Substitutions in a minibinder against ribosomal protein bL9

The binder covers an extended surface of large ribosomal subunit protein bL9 from Haemophilus ducreyi. It takes in loop and strand residues near the N-terminus, one face of a long helix, and a polar patch toward the C-terminus.

Target sequence: MQVILLDKVAHLGTVGDQVTVKSGYARNFLIPQGKAVMATAANIAHFEARRAELEAKAAAVLSAAKERAAKIAAIGAVSVSATAGDDGRLFGSISAKDIADALVAAGIEVTKSEVRLGEGPLRTTGEHEVKVHLHAEVNAMVTVNVVAE

The starting design is a helical minibinder of 94 residues: SNAAFMLAIKLYEIKERIKEIIDKSDDDGLDNELKKVIDLMEEFQKAYARGESFKDILKEIKRRAREILAKGIPGTEKVLNEVIEVVEEYEKEQ

Predicted structure:
């Protein structure tokens, strides 16, 4: 008898594995204890529909990320004011949160978890190219223009 | 395999919880280390989707999770222990 495992079963496999077992073992132990279901066409189709559901959700998430990336590209740049010395060094710094807040103020939803500052916070005036990581496959670049007050 | 598929689901869910921790945190150092873990989880998902090897990626995820755990930062222990646990469970099945 073929079954689909609903839990890890020692020496048989893990969740979602389709395995062949003796019918008595399946009918008297695995199935009544909720550890497996029969690998019927209906149960196989139900398990594959869950896979298809996750794939459809992933495609929608990717599409939404591409739309946000297009909005960032359309703006191209954001400006952030900061106090700086005569040499252009900031008295403080511009953080991932400051950049996310500037993008939100420009009408684009971005969280600080999506901002990538590989060399840390910005510490000088002028133009900085900053990566926004919107999805595993979607990055957008924005110019952050740090303007001396 | 189904084990790798279930790992991908579990790591995706944990990744979303880590993003919430970052968004609520005031600790830029912690945030940067957690972002590195997120980026590795995404590299795993890419490698899994492409049928590429991901064994070394899983090892690096665990290494970085342990480094953050060793710092003892409140609010990170549960999620990082879950990362290590789900990866180790998958590796024992291989």
């Amino acid at each position: 008898m073929q079954v689909i495992l609903l839990d890890k079963v020692a020496h048989l496999g893990t969740v979602g594995d389709q395995v062949t077992v003796k019918s008595g073992y399946a009918r008297n132990f695995l199935i009544p204890q909720g550890k497996a279901v029969m690998a019927t066409a209906a149960n196989i189709a139900h398990f594959e529909a869950r896979r298809a559901e996750l794939e459809a959700k992933a495609a929608a998430v990717l599409s939404a990320a591409k739309e946000r990336a297009a909005k960032i590209a359309a703006i191209g740049a954001v400006s952030v004011s900061a106090t700086a010395g005569d040499d252009g060094r900031l008295f403080g710094s511009i953080s991932a949160k400051d950049i996310a807040d500037a993008l939100v103020a420009a009408g684009i939803e971005v969280t600080k978890s999506e901002v990538r500052l590989g060399e840390g916070p910005l510490r000088t005036t002028g133009e900085h190219e900053v990566k926004v990581h919107l999805h595993a496959e979607v990055n957008a670049m924005v110019t952050v223009n740090v303007v001396a007050e | 395999s189904n084990a790798a598929f279930m790992l991908a689901i579990k790591l995706y869910e944990i990744k979303e919880r880590i993003k919430e921790i970052i968004d609520k945190s005031d600790d830029d150092g912690l945030d940067n280390e957690l972002k590195k873990v997120i980026d590795l989880m995404e590299e795993f998902q890419k490698a899994y989707a492409r049928g590429e090897s991901f064994k070394d990626i899983l090892k690096e995820i665990k290494r970085r999770a342990r480094e953050i755990l060793a710092k003892g930062i409140p609010g990170t222990e549960k999620v990082l222990n879950e990362v290590i646990e789900v990866v180790e469970e998958y590796e024992k099945e291989q």

All structures and binding outcomes here are computational predictions, and none has been measured. Each mutant is compared with the parent sequence, meaning the best design up to that point. Substitutions are always in the binder.

The first mutant changes isoleucine 22 to alanine in helix 1. Predicted affinity after this substitution is greatly reduced. Ile22 rests against target Lys112 and Ser113, and the alanine mutant cannot be placed reliably on the target. A methyl group is probably too small to fill the space that the branched side chain occupies.

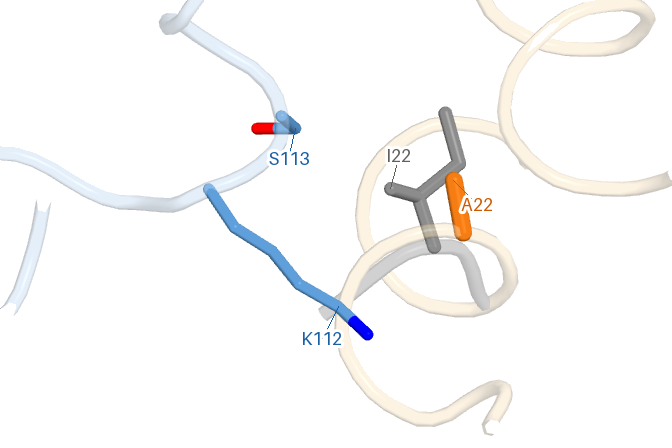
Isoleucine 22 to alanine, overlaid on the parent pose beside target Lys112 and Ser113, with the old side chain gray, the new one orange and target residues blue. These views use one predicted model apiece and draw its polar contacts as dashes; a bond that most other predictions lack is treated as absent in the text.

Changing aspartate 31 to glycine and lysine 46 to tyrosine, both in helix 2, reduces predicted affinity. In the parent sequence, Asp31 forms a salt bridge with target Lys112, and Lys46 lies against target Ala136 and hydrogen-bonds to its backbone. The mutant has no dependable pose. Losing either polar contact could matter, as could glycine loosening the helix, but the effects cannot be separated.

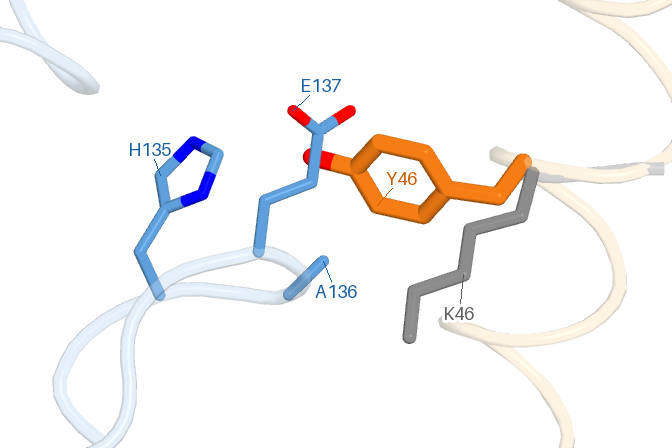
Lysine 46 to tyrosine, overlaid on the parent pose near target His135, Ala136 and Glu137.

With aspartate 23 changed to asparagine in helix 1, the mutant is predicted to be about as effective a binder as the parent sequence. Both residues touch target Thr111 and hydrogen-bond to the backbone and side chain of target Ser113, so the charge appears dispensable. Asp23 stays.

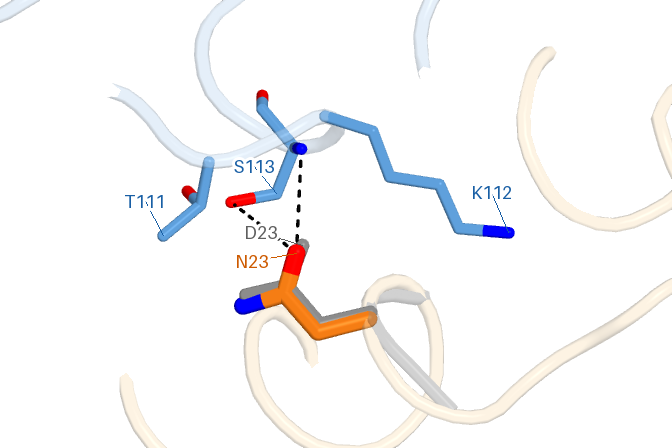
Aspartate 23 to asparagine, with the old binder overlaid on the new pose near target Thr111, Lys112 and Ser113.

The computed binding outcome for lysine 35 to histidine, in helix 2, is a large gain. Lys35 hydrogen-bonds to the backbone of target Lys112 and Val115, but holds its positive charge close to target Arg116. His35 gives up those bonds, still lies against target Ser113 and Arg116, and now hydrogen-bonds to the arginine. The mostly neutral ring plausibly replaces a repulsion with a favorable contact. Elsewhere, binder Lys19 reaches target Ser113, while binder Asp23 leaves target Thr111. This mutant becomes the parent sequence.

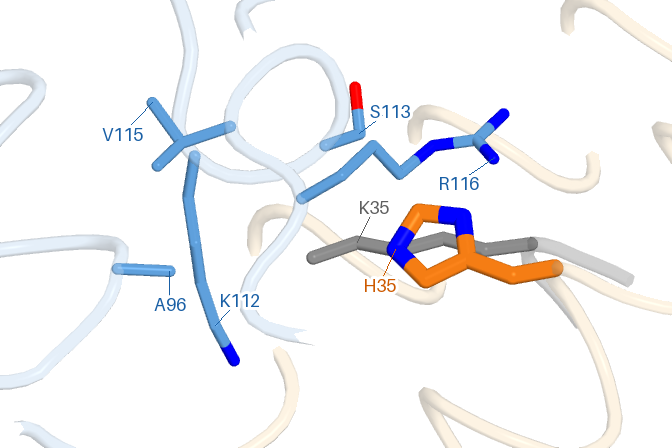
Lysine 35 to histidine among target Ala96, Lys112, Ser113, Val115 and Arg116.

The next mutant combines alanine 8 to lysine in helix 1 with methionine 41 to leucine in helix 2, and is expected to beat the parent sequence on binding. Neither position makes a lasting contact with the target before or after, so the contacts do not explain the gain, and neither substitution can be credited alone. Both are carried forward.

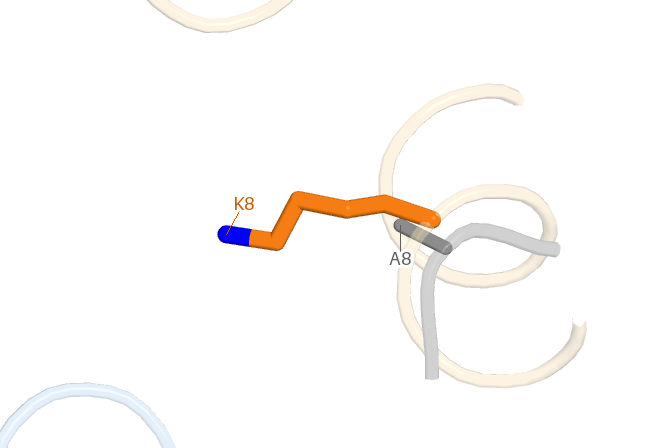
Alanine 8 to lysine, with no target residue near enough to draw.

After changing aspartate 26 to glutamate, in the loop following helix 1, predicted affinity is essentially unchanged. Either acid only grazes target Lys112, so the extra methylene seems to offer no useful reach. Binder Asn2 picks up contact with target Gly16, but the substitution is not kept.

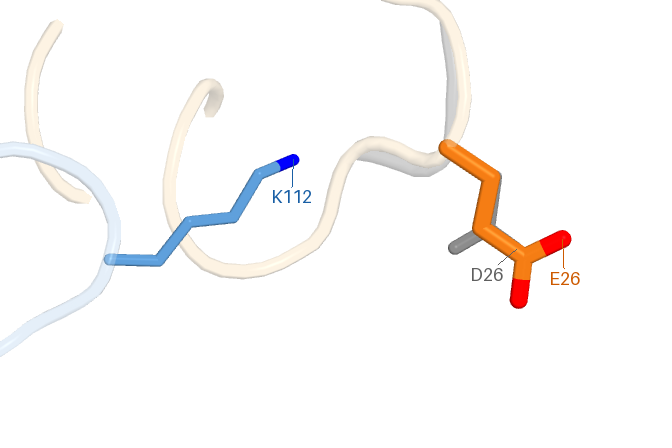
Aspartate 26 to glutamate beside target Lys112.

Aspartate 23 to asparagine comes up again, now in the current parent sequence, and gives a comparably effective binder in the prediction. The hydrogen bonds to target Ser113 persist, again suggesting that an amide serves as well as a carboxylate. Asp23 is retained.

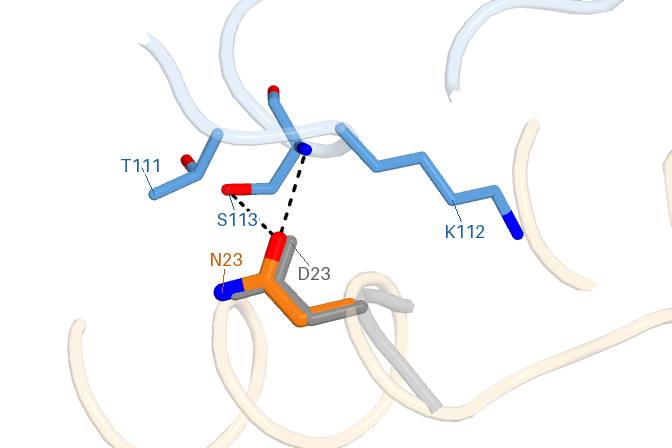
Aspartate 23 to asparagine beside target Thr111, Lys112 and Ser113.

For aspartate 28 to proline, at the start of helix 2, the modelled binding outcome is a wash. Both residues merely brush target Pro121, and binder Asn2 gains contact with target Gly16. Proline is often tolerated in the first turn of a helix, which may be why it costs nothing here. The parent sequence stands.

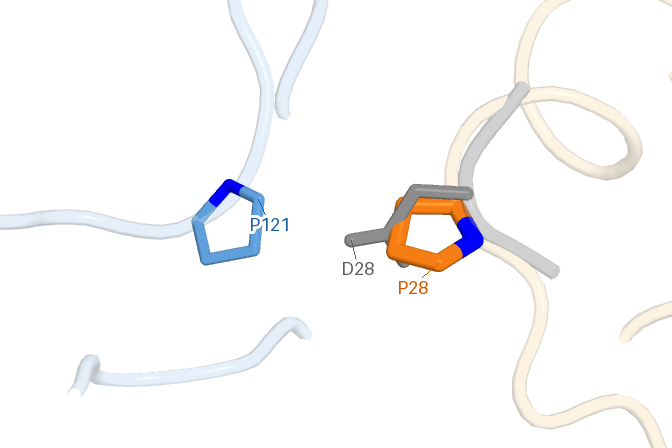
Aspartate 28 to proline beside target Pro121.

Reverting lysine 8 to alanine and histidine 35 to lysine together is expected to lose heavily on binding. No trustworthy pose emerges. Lys8 has no persistent target contact, whereas His35 sits against target Ser113 and hydrogen-bonds to target Arg116. Given the earlier single substitution at position 35, returning a positive charge beside the arginine is the likelier cause, though position 8 may contribute.

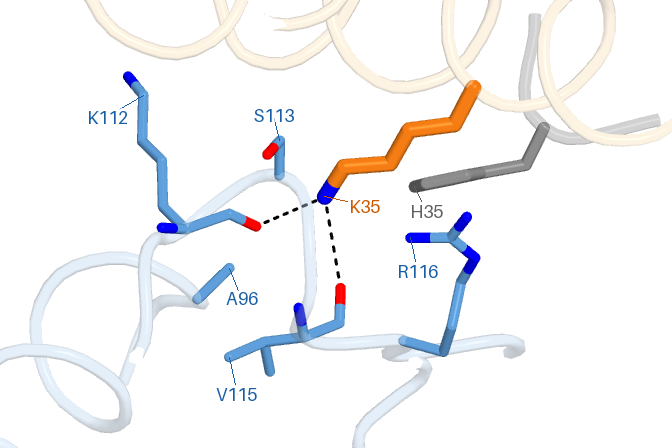
Histidine 35 to lysine among target Ala96, Lys112, Ser113, Val115 and Arg116.

After histidine 35 to isoleucine, paired with arginine 63 to glutamate in helix 3, computed affinity is reduced. Ile35 still leans on target Arg116, but loses the hydrogen bond to it and the contact with target Ser113. Position 63 has no steady partner on the target in either form. New contacts of binder Ile9 with target Leu54 and binder Asp23 with target Thr111 do not compensate. The result fits a preference for an uncharged hydrogen-bonding group at position 35, although the charge reversal at 63 could share the blame.

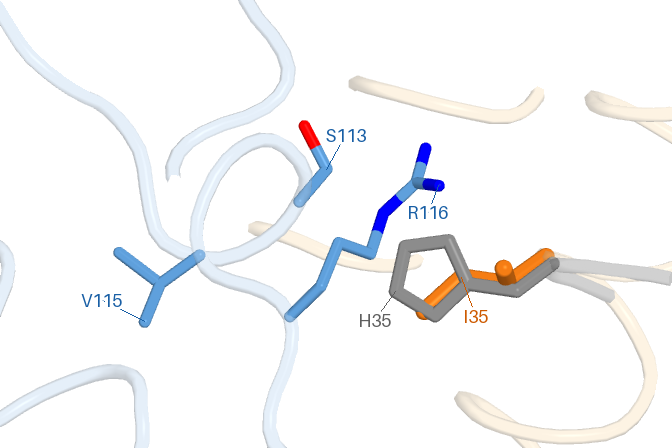
Histidine 35 to isoleucine beside target Ser113, Val115 and Arg116.

The aspartate 28 to valine substitution is roughly neutral for predicted affinity. Valine settles against target Pro121, which aspartate hardly reaches, and binder Asn2 again meets target Gly16. This added packing apparently counts for little, and Asp28 stays.

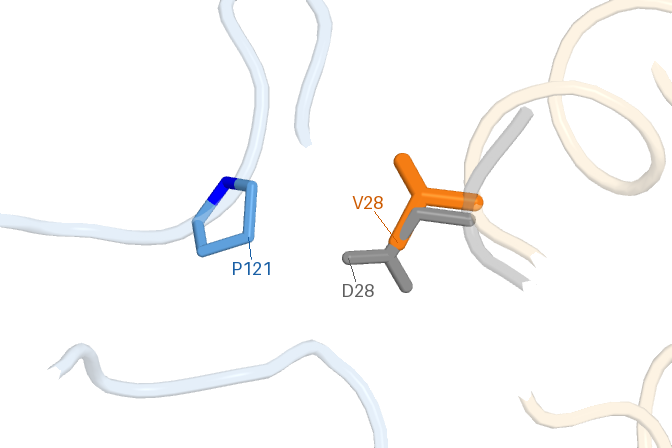
Aspartate 28 to valine beside target Pro121.

With isoleucine 57 changed to threonine in helix 3, the mutant is modelled as a stronger binder. Neither residue holds a contact with the target, but the interface shifts elsewhere. Binder Asn2 moves its hydrogen bond from the backbone of target Gly16 to that of Val15, and binder Phe5 and Met6 gain contact with target Glu55 and Val15, respectively. Binder Glu42 loses its packing against target His133, as does binder Glu93 against target Lys8. A subtle reseating of helix 1 may underlie the gain, but the link is indirect. This mutant becomes the parent sequence.

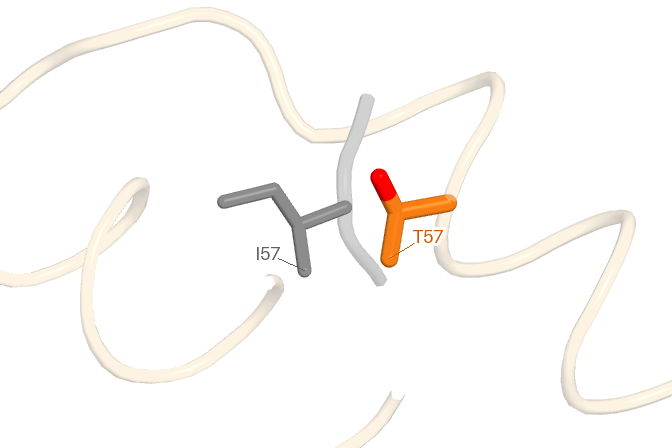
Isoleucine 57 to threonine, with no target residue near enough to draw.

For tyrosine 12 to phenylalanine, in helix 1, the predicted binding outcome is about even. Both rings lie on target Val61, which suggests that the hydroxyl adds little. Tyr12 is retained.

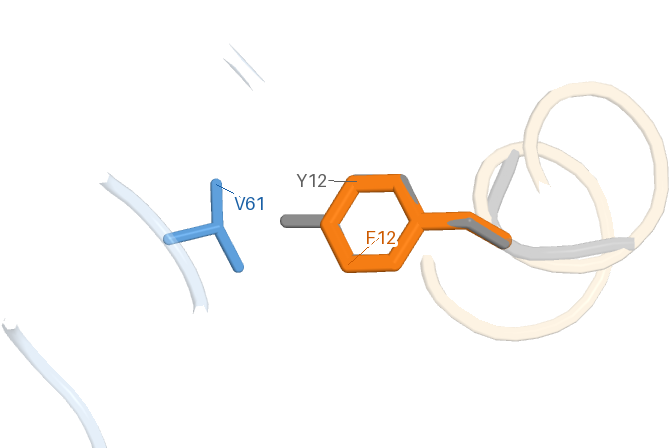
Tyrosine 12 to phenylalanine beside target Val61.

Serine 25 to aspartate, in the loop after helix 1, is expected to lose to the parent sequence on binding. The residue keeps its backbone hydrogen bond to target Lys112 and adds a salt bridge to it. Binder Asn2, Glu42 and Lys46 also gain contacts, with target Gly16, His133 and Ala136. However, binder Phe5, Tyr12 and Glu89 come away from target Glu55, Val61 and Lys8, respectively. The new charge pair may be worth less than this lost packing, especially as binder Asp31 already pairs with the same lysine.

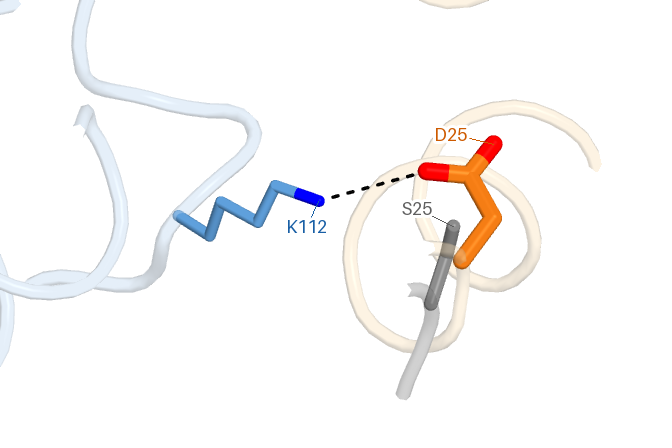
Serine 25 to aspartate beside target Lys112.

After lysine 19 to serine, in helix 1, predicted affinity is about the same. Lys19 rests on target Ser113, while the shorter serine scarcely reaches it, so neither that contact nor the positive charge seems essential. Lys19 stays.

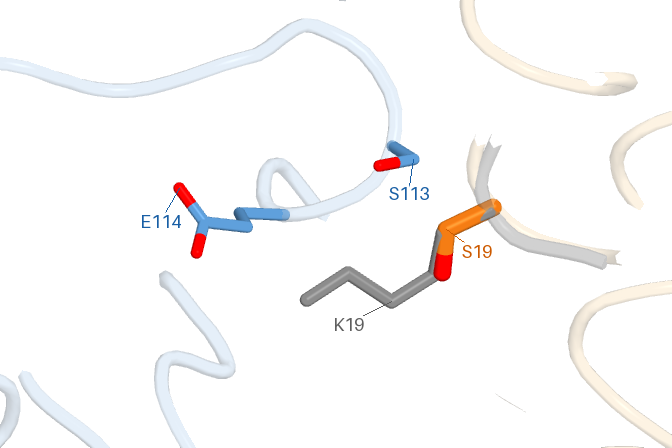
Lysine 19 to serine beside target Ser113 and Glu114.

The lysine 19 to aspartate substitution sharply reduces predicted affinity. Aspartate also falls mostly short of target Ser113, but serine does so without penalty. A likelier cause is repulsion between the new carboxylate and nearby target Glu114. Binder Tyr12 also loses target Val61, and added packing of binder Asn2 on target Gly16 and Asp17, and of binder Glu42 on target His133, does not offset the loss.

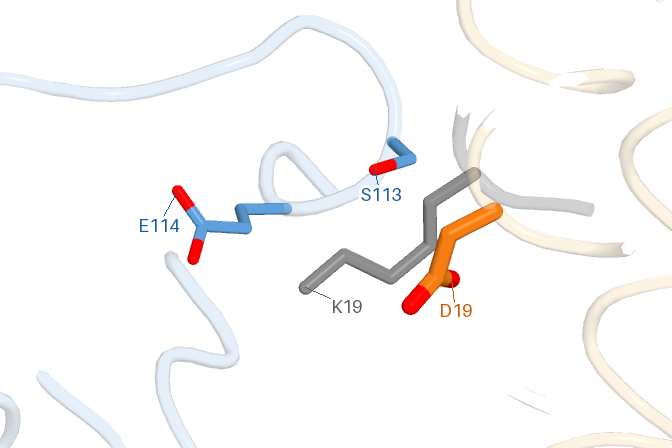
Lysine 19 to aspartate beside target Ser113 and Glu114.

The best design overall carries alanine 8 to lysine, lysine 35 to histidine, methionine 41 to leucine and isoleucine 57 to threonine. It is predicted to bind far better than the starting design, and its interface is modelled with confidence.

Final sequence: SNAAFMLKIKLYEIKERIKEIIDKSDDDGLDNELHKVIDLLEEFQKAYARGESFKDTLKEIKRRAREILAKGIPGTEKVLNEVIEVVEEYEKEQ

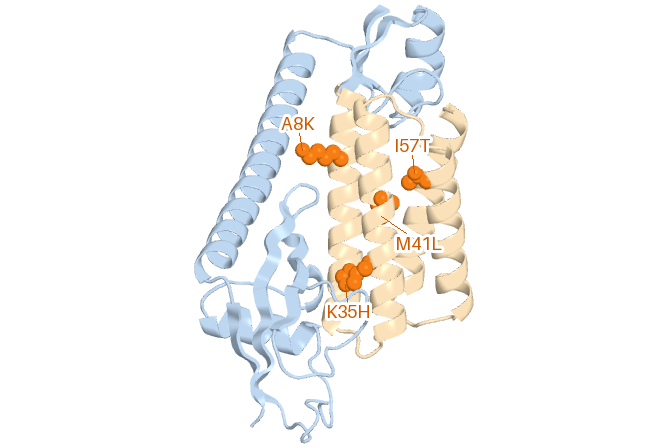
The final complex, with the target pale blue, the binder pale orange and the side chains that differ from the start as orange spheres.

The predictions favor a binder that complements target Lys112, Ser113 and Arg116. On the binder, that means histidine at 35, a bulky hydrophobic residue such as isoleucine at 22, and aspartate or asparagine at 23. Binder Asp31 and Asp39 supply salt bridges to the target lysine and arginine, and binder Glu42 and Lys46 hydrogen-bond to target His133 and Ala136, though none of these is tested alone.

Along the target's long helix, the modelled interface uses binder Phe5 and an aromatic ring at 12, where tyrosine and phenylalanine serve alike. Binder Asn2, Met6 and helix 4 cover the target's N-terminal region. Away from the interface, the predictions favor binder Thr57 and the Lys8 and Leu41 pair, while the substitutions tried at 26 and 28 make little difference. They disfavor lysine at 35, alanine at 22, aspartate at 19 or 25, and glycine at 31 combined with tyrosine at 46.